The surface this binder covers is a patch of helix and nearby loop where leucine, isoleucine, alanine and methionine side chains lie among lysines, arginines and glutamates. A partner therefore has to offer both greasy contact and well-placed polar or charged groups. The patch belongs to a ribbon-helix-helix CopG domain-containing protein from an archaeon, and the sequence shown may be one domain of a longer chain. The binder is a nanobody, which reaches its target mainly through three loops, CDR1 to CDR3. The structures were computed, and every stated effect on binding rests on a calculated interface score, not on a laboratory measurement.

Target: MVEKLVTISARVKKSQAEEIEKLAYKLGVDKSAVVRELLAIGLKRKKLEEALNLVRERKVTIWKAAEIAGVSYRELLEMLKAYNTPFPLSKEELKVELEEILSS

Starting nanobody: QVQLVESGGALVQPGGSLRLSCAASGFLLFILAMRWYRQAPGKEREWVAGMFINTGSISYEDSVKGRFTISRDDARNTVYLQMNSLKPEDTAVYYCNVYLSGDYWGQGTQVTVSS

The predicted pose of the binder on its target:
């Protein structure tokens, strides 16, 4: 599904604008494409960090944390592994998580 | 920490078609772009096509526009380059590239267009 584009406006630091220009040149694309991609990455990172914190605080299962944060379960597992986050799961919780991975 | 494996290079006649594949593995969570480059004998490596991973924006070098198509299979972390109407000047080693915090390169796959 293709979402409609909308305009938002923000002023940025000169150094940030220069870095965006350099990246656009390196990648052979316009600045707007770079900005959109960087925003998408930043928002994904923020959502994943929120999910990671929910798991670390043992408030929810990994599956539920992904749902709340609006990220894919697979991406959250990858983040947890990369950040060496303890998995405080009971045997039953681990079985539920594994079954969801296998059925997805 | 990122590994890239290209495949699909072959010898074809002018006017023919090939589909190159690039399978990515490792830590892929925050990849910014996947790109195709090529290097002909005695020449510098040149950019051919690229795709932003999160937005899906696609771009092509002028000489391949309309003939080559980049696409992605999200389920397999694989990027493709469909090459149609191949010309002798397309002869090169084609490299897959992933941009993350820097460049990661595959080993390359040879494409030869000759009668």
């Amino acid at each position: 599904m293709v979402e409609k584009l909308v305009t938002i406006s923000a002023r940025v630091k000169k150094s940030q604008a220069e870095e965006i220009e350099k990246l656009a040149y390196k990648l052979g694309v316009d600045k707007s494409a770079v900005v959109r991609e960087l925003l998408a990455i930043g928002l994904k990172r923020k959502k994943l960090e929120e999910a990671l914190n929910l798991v670390r605080e043992r408030k929810v299962t990994i599956w539920k944390a992904a749902e709340i944060a609006g990220v894919s379960y697979r991406e959250l597992l990858e983040m947890l592994k990369a950040y060496n986050t303890p998995f405080p799961l009971s045997k039953e919780e681990l079985k539920v998580e594994l079954e969801e991975i296998l059925s997805s | 920490q990122v590994q890239l494996v290209e495949s699909g290079g072959a010898l074809v006649q002018p006017g023919g078609s090939l589909r190159l594949s690039c399978a990515a593995s490792g830590f892929l969570l925050f990849i910014l772009a996947m790109r195709w480059y090529r290097q002909a004998p005695g020449k510098e490596r040149e950019w051919v096509a690229g795709m932003f991973i999160n937005t899906g924006s696609i771009s092509y070098e002028d000489s391949v526009k309309g003939r080559f198509t980049i696409s992605r299979d999200d389920a397999r972390n694989t990027v493709y380059l469909q090459m149609n109407s191949l010309k002798p000047e397309d002869t090169a080693v084609y490299y897959c590239n992933v941009y993350l915090s820097g460049d990661y390169w595959g080993q390359g796959t040879q494409v030869t267009v000759s009668s």

Both chains are numbered sequentially. In the starting model, CDR1 laid Phe27, Leu29, Phe30 and Leu32 along the target's helices, while Arg35 sat near the target's Lys26, a like charge. In CDR2, Phe52 filled a greasy spot around the target's Leu27, Val29 and Ala33, and Asn54 and Thr55 hydrogen-bonded to its Glu37. In CDR3, Tyr99 lay on the target's Leu23 and Lys26, and Asp103 formed a salt bridge with Lys26. This was the first parent sequence.

The first mutant carried Leu32→Ile/Ile58→Thr. Leu32 had rested on the target's Glu37 and Ile41; Ile58, in CDR2, had no steady contact. The mutant scored level with the parent sequence, which stayed in place. The model did not place the new side chains reliably, but Leu and Ile are similar in size and greasiness, which may be why little changed.

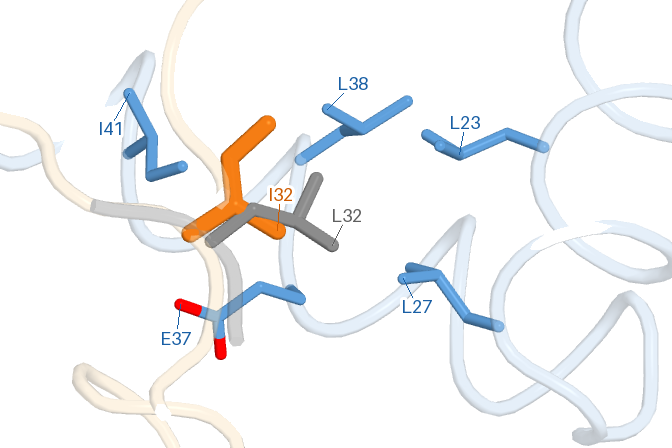
Leu32→Ile, with the old side chain in gray, the new one in orange and the target's residues, including Glu37 and Ile41, in blue. Here and below, any dashes link polar atoms that lie close in one sampled model; a bond that most other predictions lack is treated as absent in the text.

Next came Phe30→Gln/Phe52→Tyr. Phe30 had covered the target's Lys44, Arg45 and Leu48, and Phe52 had packed against Leu27, Val29, Ala33, Val34 and Glu37. This mutant ranked worse by the score, and the parent sequence was retained. No trustworthy placement emerged for either new residue; both swaps added polarity to greasy contacts, a plausible cost that cannot be divided between them.

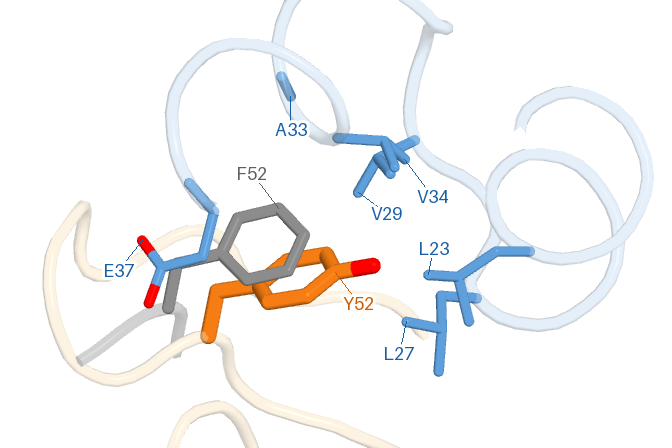
Phe52→Tyr beside the target's Leu27, Val29, Ala33, Val34 and Glu37.

The third mutant combined Leu32→Ile/Asn54→Gln. Leu32 had its contacts with Glu37 and Ile41; Asn54 hydrogen-bonded to Glu37 through its backbone, and to Glu37 and Lys44 through its side chain. The model saw essentially no difference in binding, so the parent sequence did not change. Ile32 made only light contacts, while Gln54 kept the backbone bond and the one to Lys44 and reached the target's Ala40 and Ile41. The longer amide probably made up for its lost side-chain bond to Glu37.

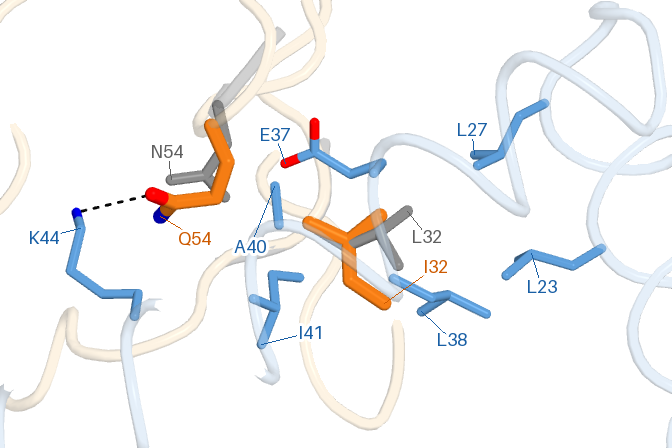
Leu32→Ile and Asn54→Gln near the target's Glu37, Ala40, Ile41 and Lys44.

Phe52→His/Ser57→Leu returned to the greasy spot in CDR2. Phe52 had its broad contact there, and Ser57 only grazed the target's Ala33. The mutant was a poorer predicted binder, and the parent sequence stood. Its new side chains could not be placed with confidence. Histidine is more polar than phenylalanine and probably suited these surroundings less, though Leu57 may have contributed.

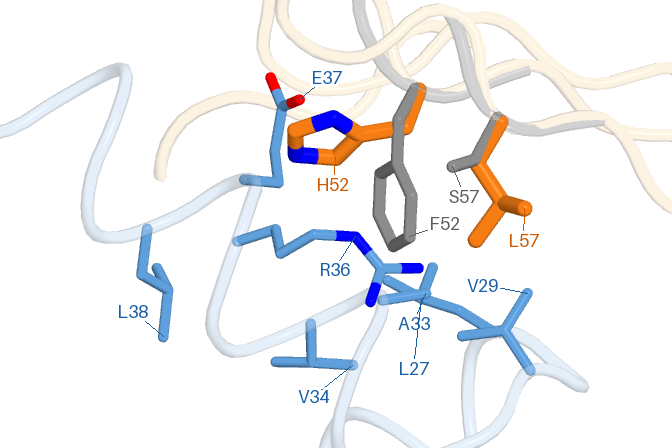
Phe52→His and Ser57→Leu, with the mutant laid onto the earlier design's pose, near the target's Leu27, Ala33 and Glu37.

A single swap followed, Asn54→Arg, at the residue bonded to the target's Glu37 and Lys44. By the model, this mutant was less likely to bind, and the parent sequence was kept. The position of Arg54 was uncertain, but a positive charge brought near Lys44 would be expected to meet repulsion.

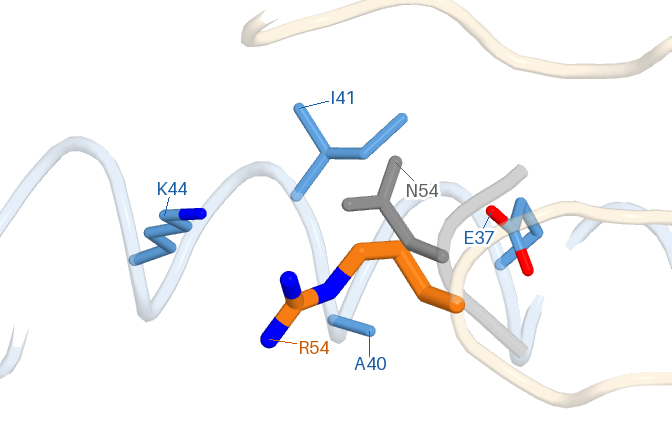
Asn54→Arg near the target's Glu37, Ala40, Ile41 and Lys44.

Leu32→Thr/Asp103→Val altered two loops at once. Leu32 had packed on the target's Glu37 and Ile41, and Asp103 had paired with Lys26. The mutant scored below the parent sequence, which was not replaced. Neither new residue had a dependable pose. Valine carries no charge and cannot form a salt bridge with Lys26, which may explain part of the drop; the share due to Thr32 is unknown.

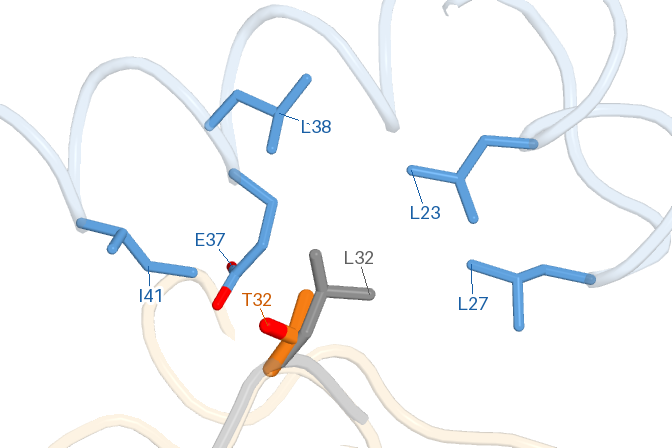
Leu32→Thr, with the mutant laid onto the earlier design's pose, near the target's Leu27, Glu37 and Ile41.

Phe52→Leu was tried alone, at the residue packed on the target's Leu27, Val29, Ala33, Val34 and Glu37. This mutant scored above the parent sequence and took its place. Leu52 kept all of those contacts except Val34. Ile53 gained a backbone hydrogen bond to Glu37, and the side chain of Ser59 gained one to the backbone of Gly28. A smaller side chain that was still greasy seems to have fitted well here.

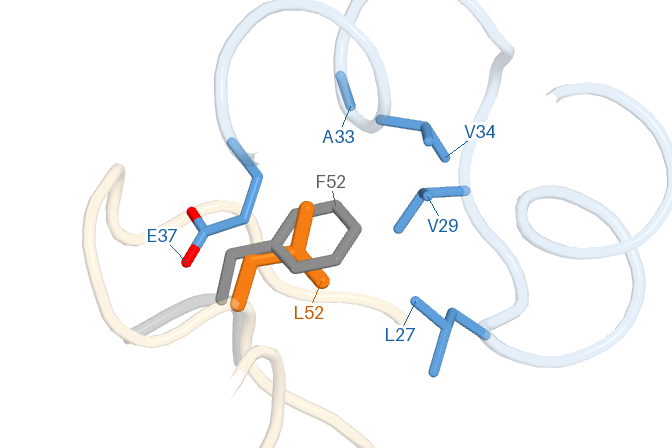
Phe52→Leu against the target's Leu27, Val29, Ala33, Val34 and Glu37.

In the new parent sequence, Asn54→Gln was then made by itself. Asn54 still bonded to the target's Glu37 and Lys44. The score barely distinguished the two designs, and the parent sequence was unchanged. Gln54 held its backbone bond to Glu37 and its side-chain bond to Lys44 and added contact with Ile41, but Thr55 lost its packing on Glu37. These gains and losses may have roughly cancelled.

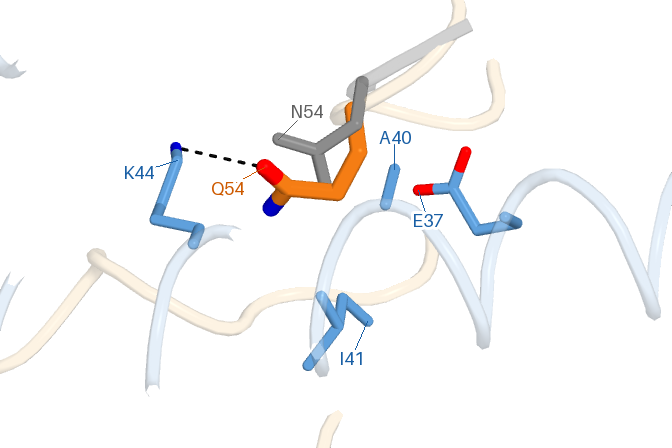
Asn54→Gln near the target's Glu37, Ala40, Ile41 and Lys44.

The same swap came back with a partner, as Ile31→Thr/Asn54→Gln. Ile31, in CDR1, had only skimmed the target's Glu37 and Ile41, while Asn54 had its usual bonds. The pair was superior by the score and became the parent sequence. Thr31 touched the same two residues just as lightly, and Gln54 bonded as it had alone. Phe27 gained contact with Met79 and Leu32 with Glu37, while Tyr99 lost contact with Leu27. Since Asn54→Gln alone had changed little, Ile31→Thr probably mattered, alone or in combination, but its own contacts do not show why.

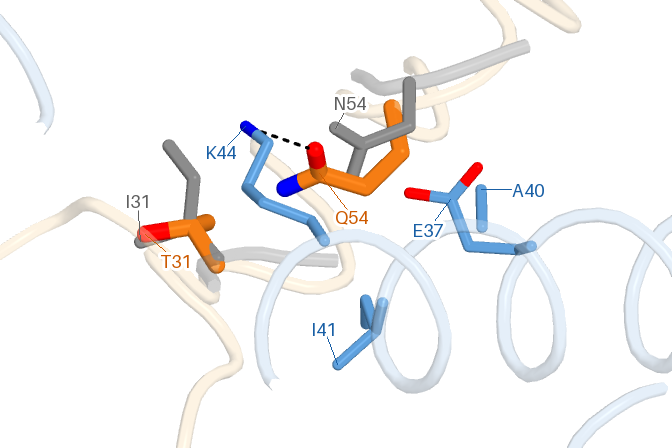
Ile31→Thr and Asn54→Gln near the target's Glu37, Ala40, Ile41 and Lys44.

Leu32→Phe/Thr55→Arg was built on that design. Leu32 now packed on the target's Leu27, Glu37 and Ile41; Thr55 touched Arg36 and Glu37 and hydrogen-bonded to Glu37 through both backbone and side chain. The mutant ranked worse, leaving the parent sequence as it was. Phe32 kept its contacts and added Leu38, but Arg55 retained only the backbone bond. A positive charge beside Arg36 was a likely drawback, though the two swaps were not separated.

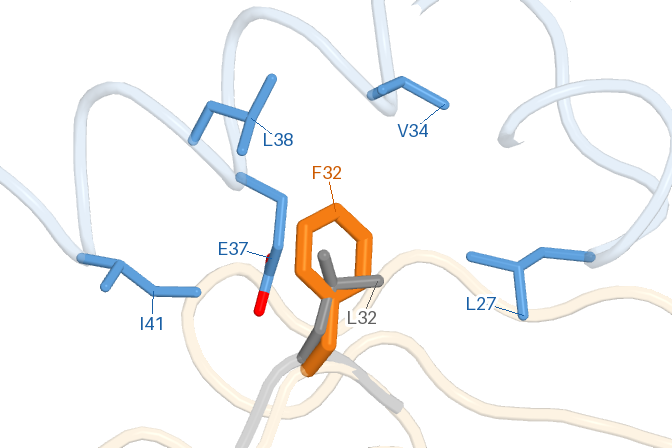
Leu32→Phe beside the target's Leu27, Val34, Glu37, Leu38 and Ile41.

Leu29→Arg/Gln54→Lys placed two positive charges in the binder. Leu29 had packed on the target's Glu75, Glu78 and Met79, and Gln54 had bonded to Glu37 and Lys44. The mutant was far inferior by the score, so the parent sequence remained. Neither new side chain was reliably positioned. Lys54 probably met repulsion from Lys44, but Arg29 may share the blame.

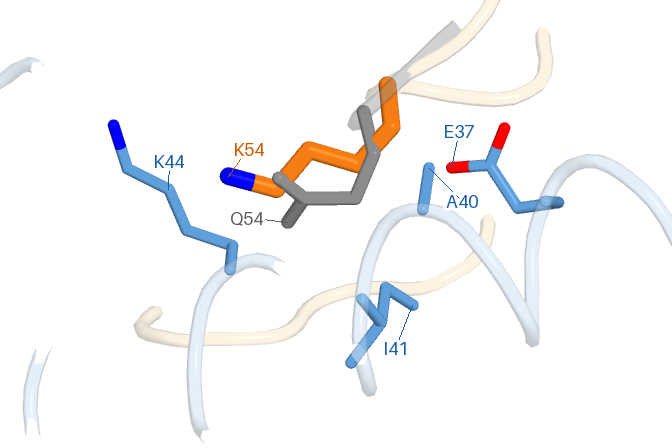
Gln54→Lys near the target's Glu37, Ala40, Ile41 and Lys44.

Leu29→Val/Arg35→Ser trimmed two CDR1 side chains. Leu29 had the contacts just described; Arg35 packed on the target's Leu27 and hydrogen-bonded to the backbone of Lys26, yet lay close to that residue's like charge. This was a better predicted binder and became the parent sequence. Val29 kept Glu75 and Glu78, lost Met79 and showed a backbone hydrogen bond to Lys44, while Ser35 had no steady contact. Relief from the repulsion at Lys26 may have helped, but the swaps were never tested apart.

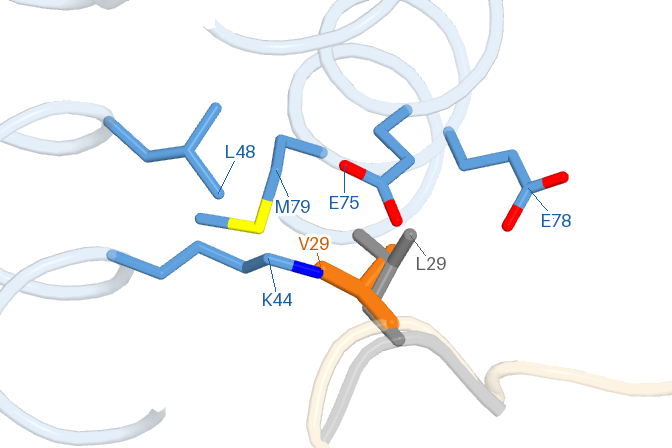
Leu29→Val near the target's Lys44, Leu48, Glu75, Glu78 and Met79.

Phe27→Tyr/Tyr99→Lys came next. Phe27 had packed on the target's Glu78, Met79 and Ala82, and Tyr99 on Leu23 and Lys26. The mutant was less likely to bind, by the model, and the parent sequence held. Tyr27 lost Met79, Lys99 lost Leu23, and the salt bridge between Asp103 and Lys26 disappeared. Placing Lys99 near Lys26, a like charge, is a likely cause, though Tyr27 cannot be cleared.

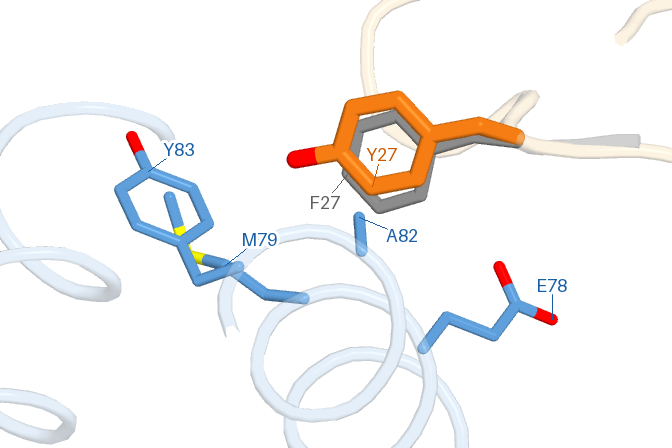
Phe27→Tyr, with the old binder laid onto the new pose, near the target's Glu78, Met79, Ala82 and Tyr83.

Val29→Phe/Gln54→Phe put two aromatic rings at the interface. Val29 had touched the target's Glu75 and Glu78 and bonded to Lys44 through its backbone; Gln54 had bonded to Glu37 and Lys44. The mutant scored far below the parent sequence, which was kept. Phe29 shifted to Leu48, Val71 and Met79 without the backbone bond. Phe54 packed more widely, but its side chain cannot hydrogen-bond to Lys44, a probable part of the loss.

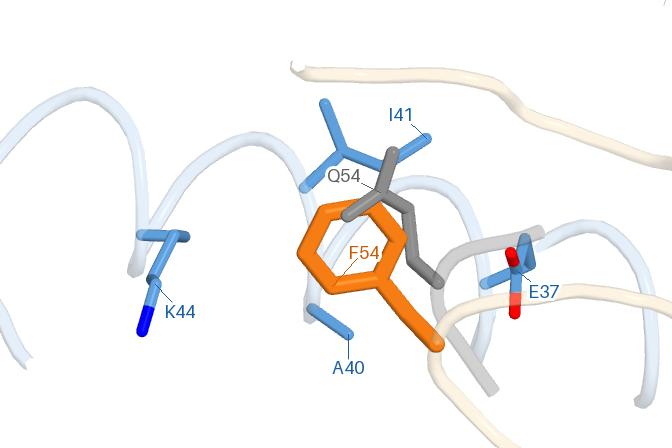
Gln54→Phe near the target's Glu37, Ala40, Ile41 and Lys44.

Val29→His/Ile53→Asn followed. Val29 had the same contacts as before, and Ile53 a backbone hydrogen bond to the target's Glu37. The mutant ranked much worse, and the parent sequence stayed. Asn53 kept its backbone bond, but His29 lost both Glu78 and the backbone bond to Lys44, and Gln54 lost its side-chain bond to Lys44. Those missing bonds may account for much of the fall, whichever swap caused it.

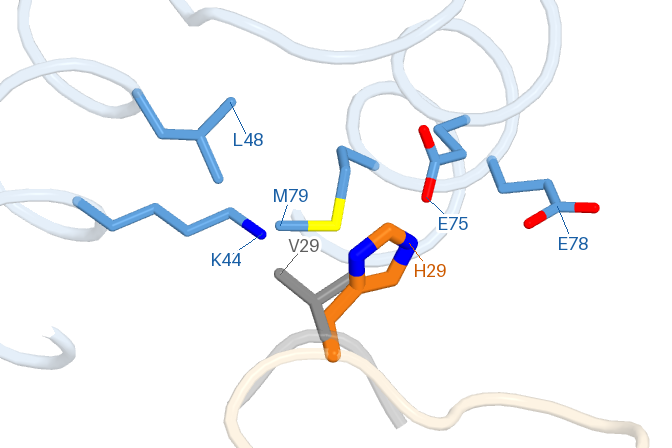
Val29→His near the target's Lys44, Leu48, Glu75, Glu78 and Met79.

Leu28→Trp/Val29→Leu was made in the same parent sequence. Leu28 had only brushed the target's Glu78, and Val29 had its contacts with Glu75, Glu78 and Lys44. The mutant was a poorer predicted binder, so the parent sequence was not replaced. Trp28 still only brushed Glu78. Leu29 reached Leu48 and Met79 but lost Glu78 and the backbone bond to Lys44, which may have outweighed the added greasy contact.

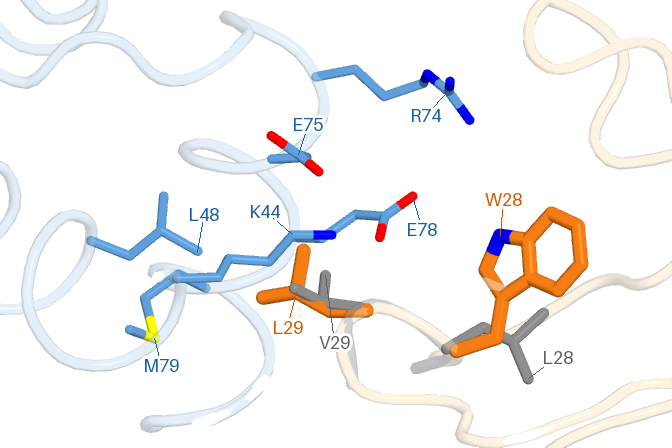
Leu28→Trp and Val29→Leu near the target's Lys44, Leu48, Glu75, Glu78 and Met79.

The best design overall was thus the one that had gained Leu29→Val/Arg35→Ser. It also carried Phe52→Leu, Ile31→Thr and Asn54→Gln, and it scored far above the starting nanobody, by computation only.

Best design: QVQLVESGGALVQPGGSLRLSCAASGFLVFTLAMSWYRQAPGKEREWVAGMLIQTGSISYEDSVKGRFTISRDDARNTVYLQMNSLKPEDTAVYYCNVYLSGDYWGQGTQVTVSS

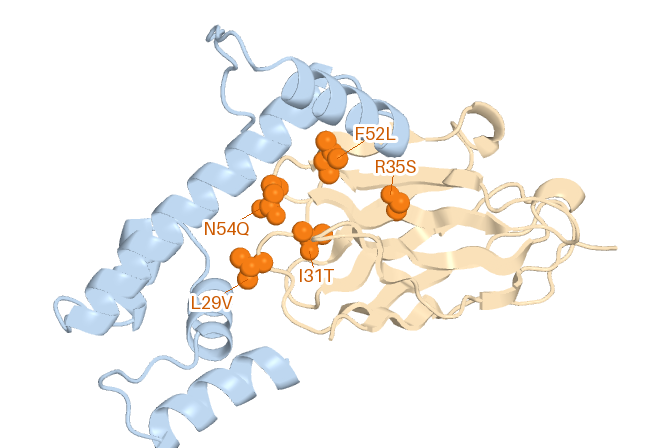
The whole complex, with the target in pale blue, the binder in pale orange and the side chains that differ from the start shown as orange spheres.

Taken together, the predictions favored a binder that matched greasy to greasy and kept positive charge away from the target's lysines and arginines. Position 52 did best with leucine, a compact greasy side chain for the spot around the target's Leu27, Val29 and Ala33; tyrosine and histidine appeared only in weaker pairs. Position 54 favored an uncharged amide, Asn or Gln, that could bond to Lys44, whereas Arg, tested alone, was worse, and Lys and Phe fell in pairs. Threonine at 55 served Glu37 through backbone and side chain. In CDR1, valine at 29 was the best choice seen, although every alternative to it was tested alongside another swap. Position 32 tolerated Leu or Ile, and the pairs containing Thr or Phe there scored lower. Phe27 and Phe30 supplied greasy cover and were best left alone on this evidence. Near Lys26, the predictions favored Tyr99 and the negative charge of Asp103, and probably the absence of Arg35. What to avoid, then, was extra positive charge near Lys26, Arg36 or Lys44, polar groups in the greasy spot under position 52, and swaps that cost the hydrogen bonds to Glu37 and Lys44.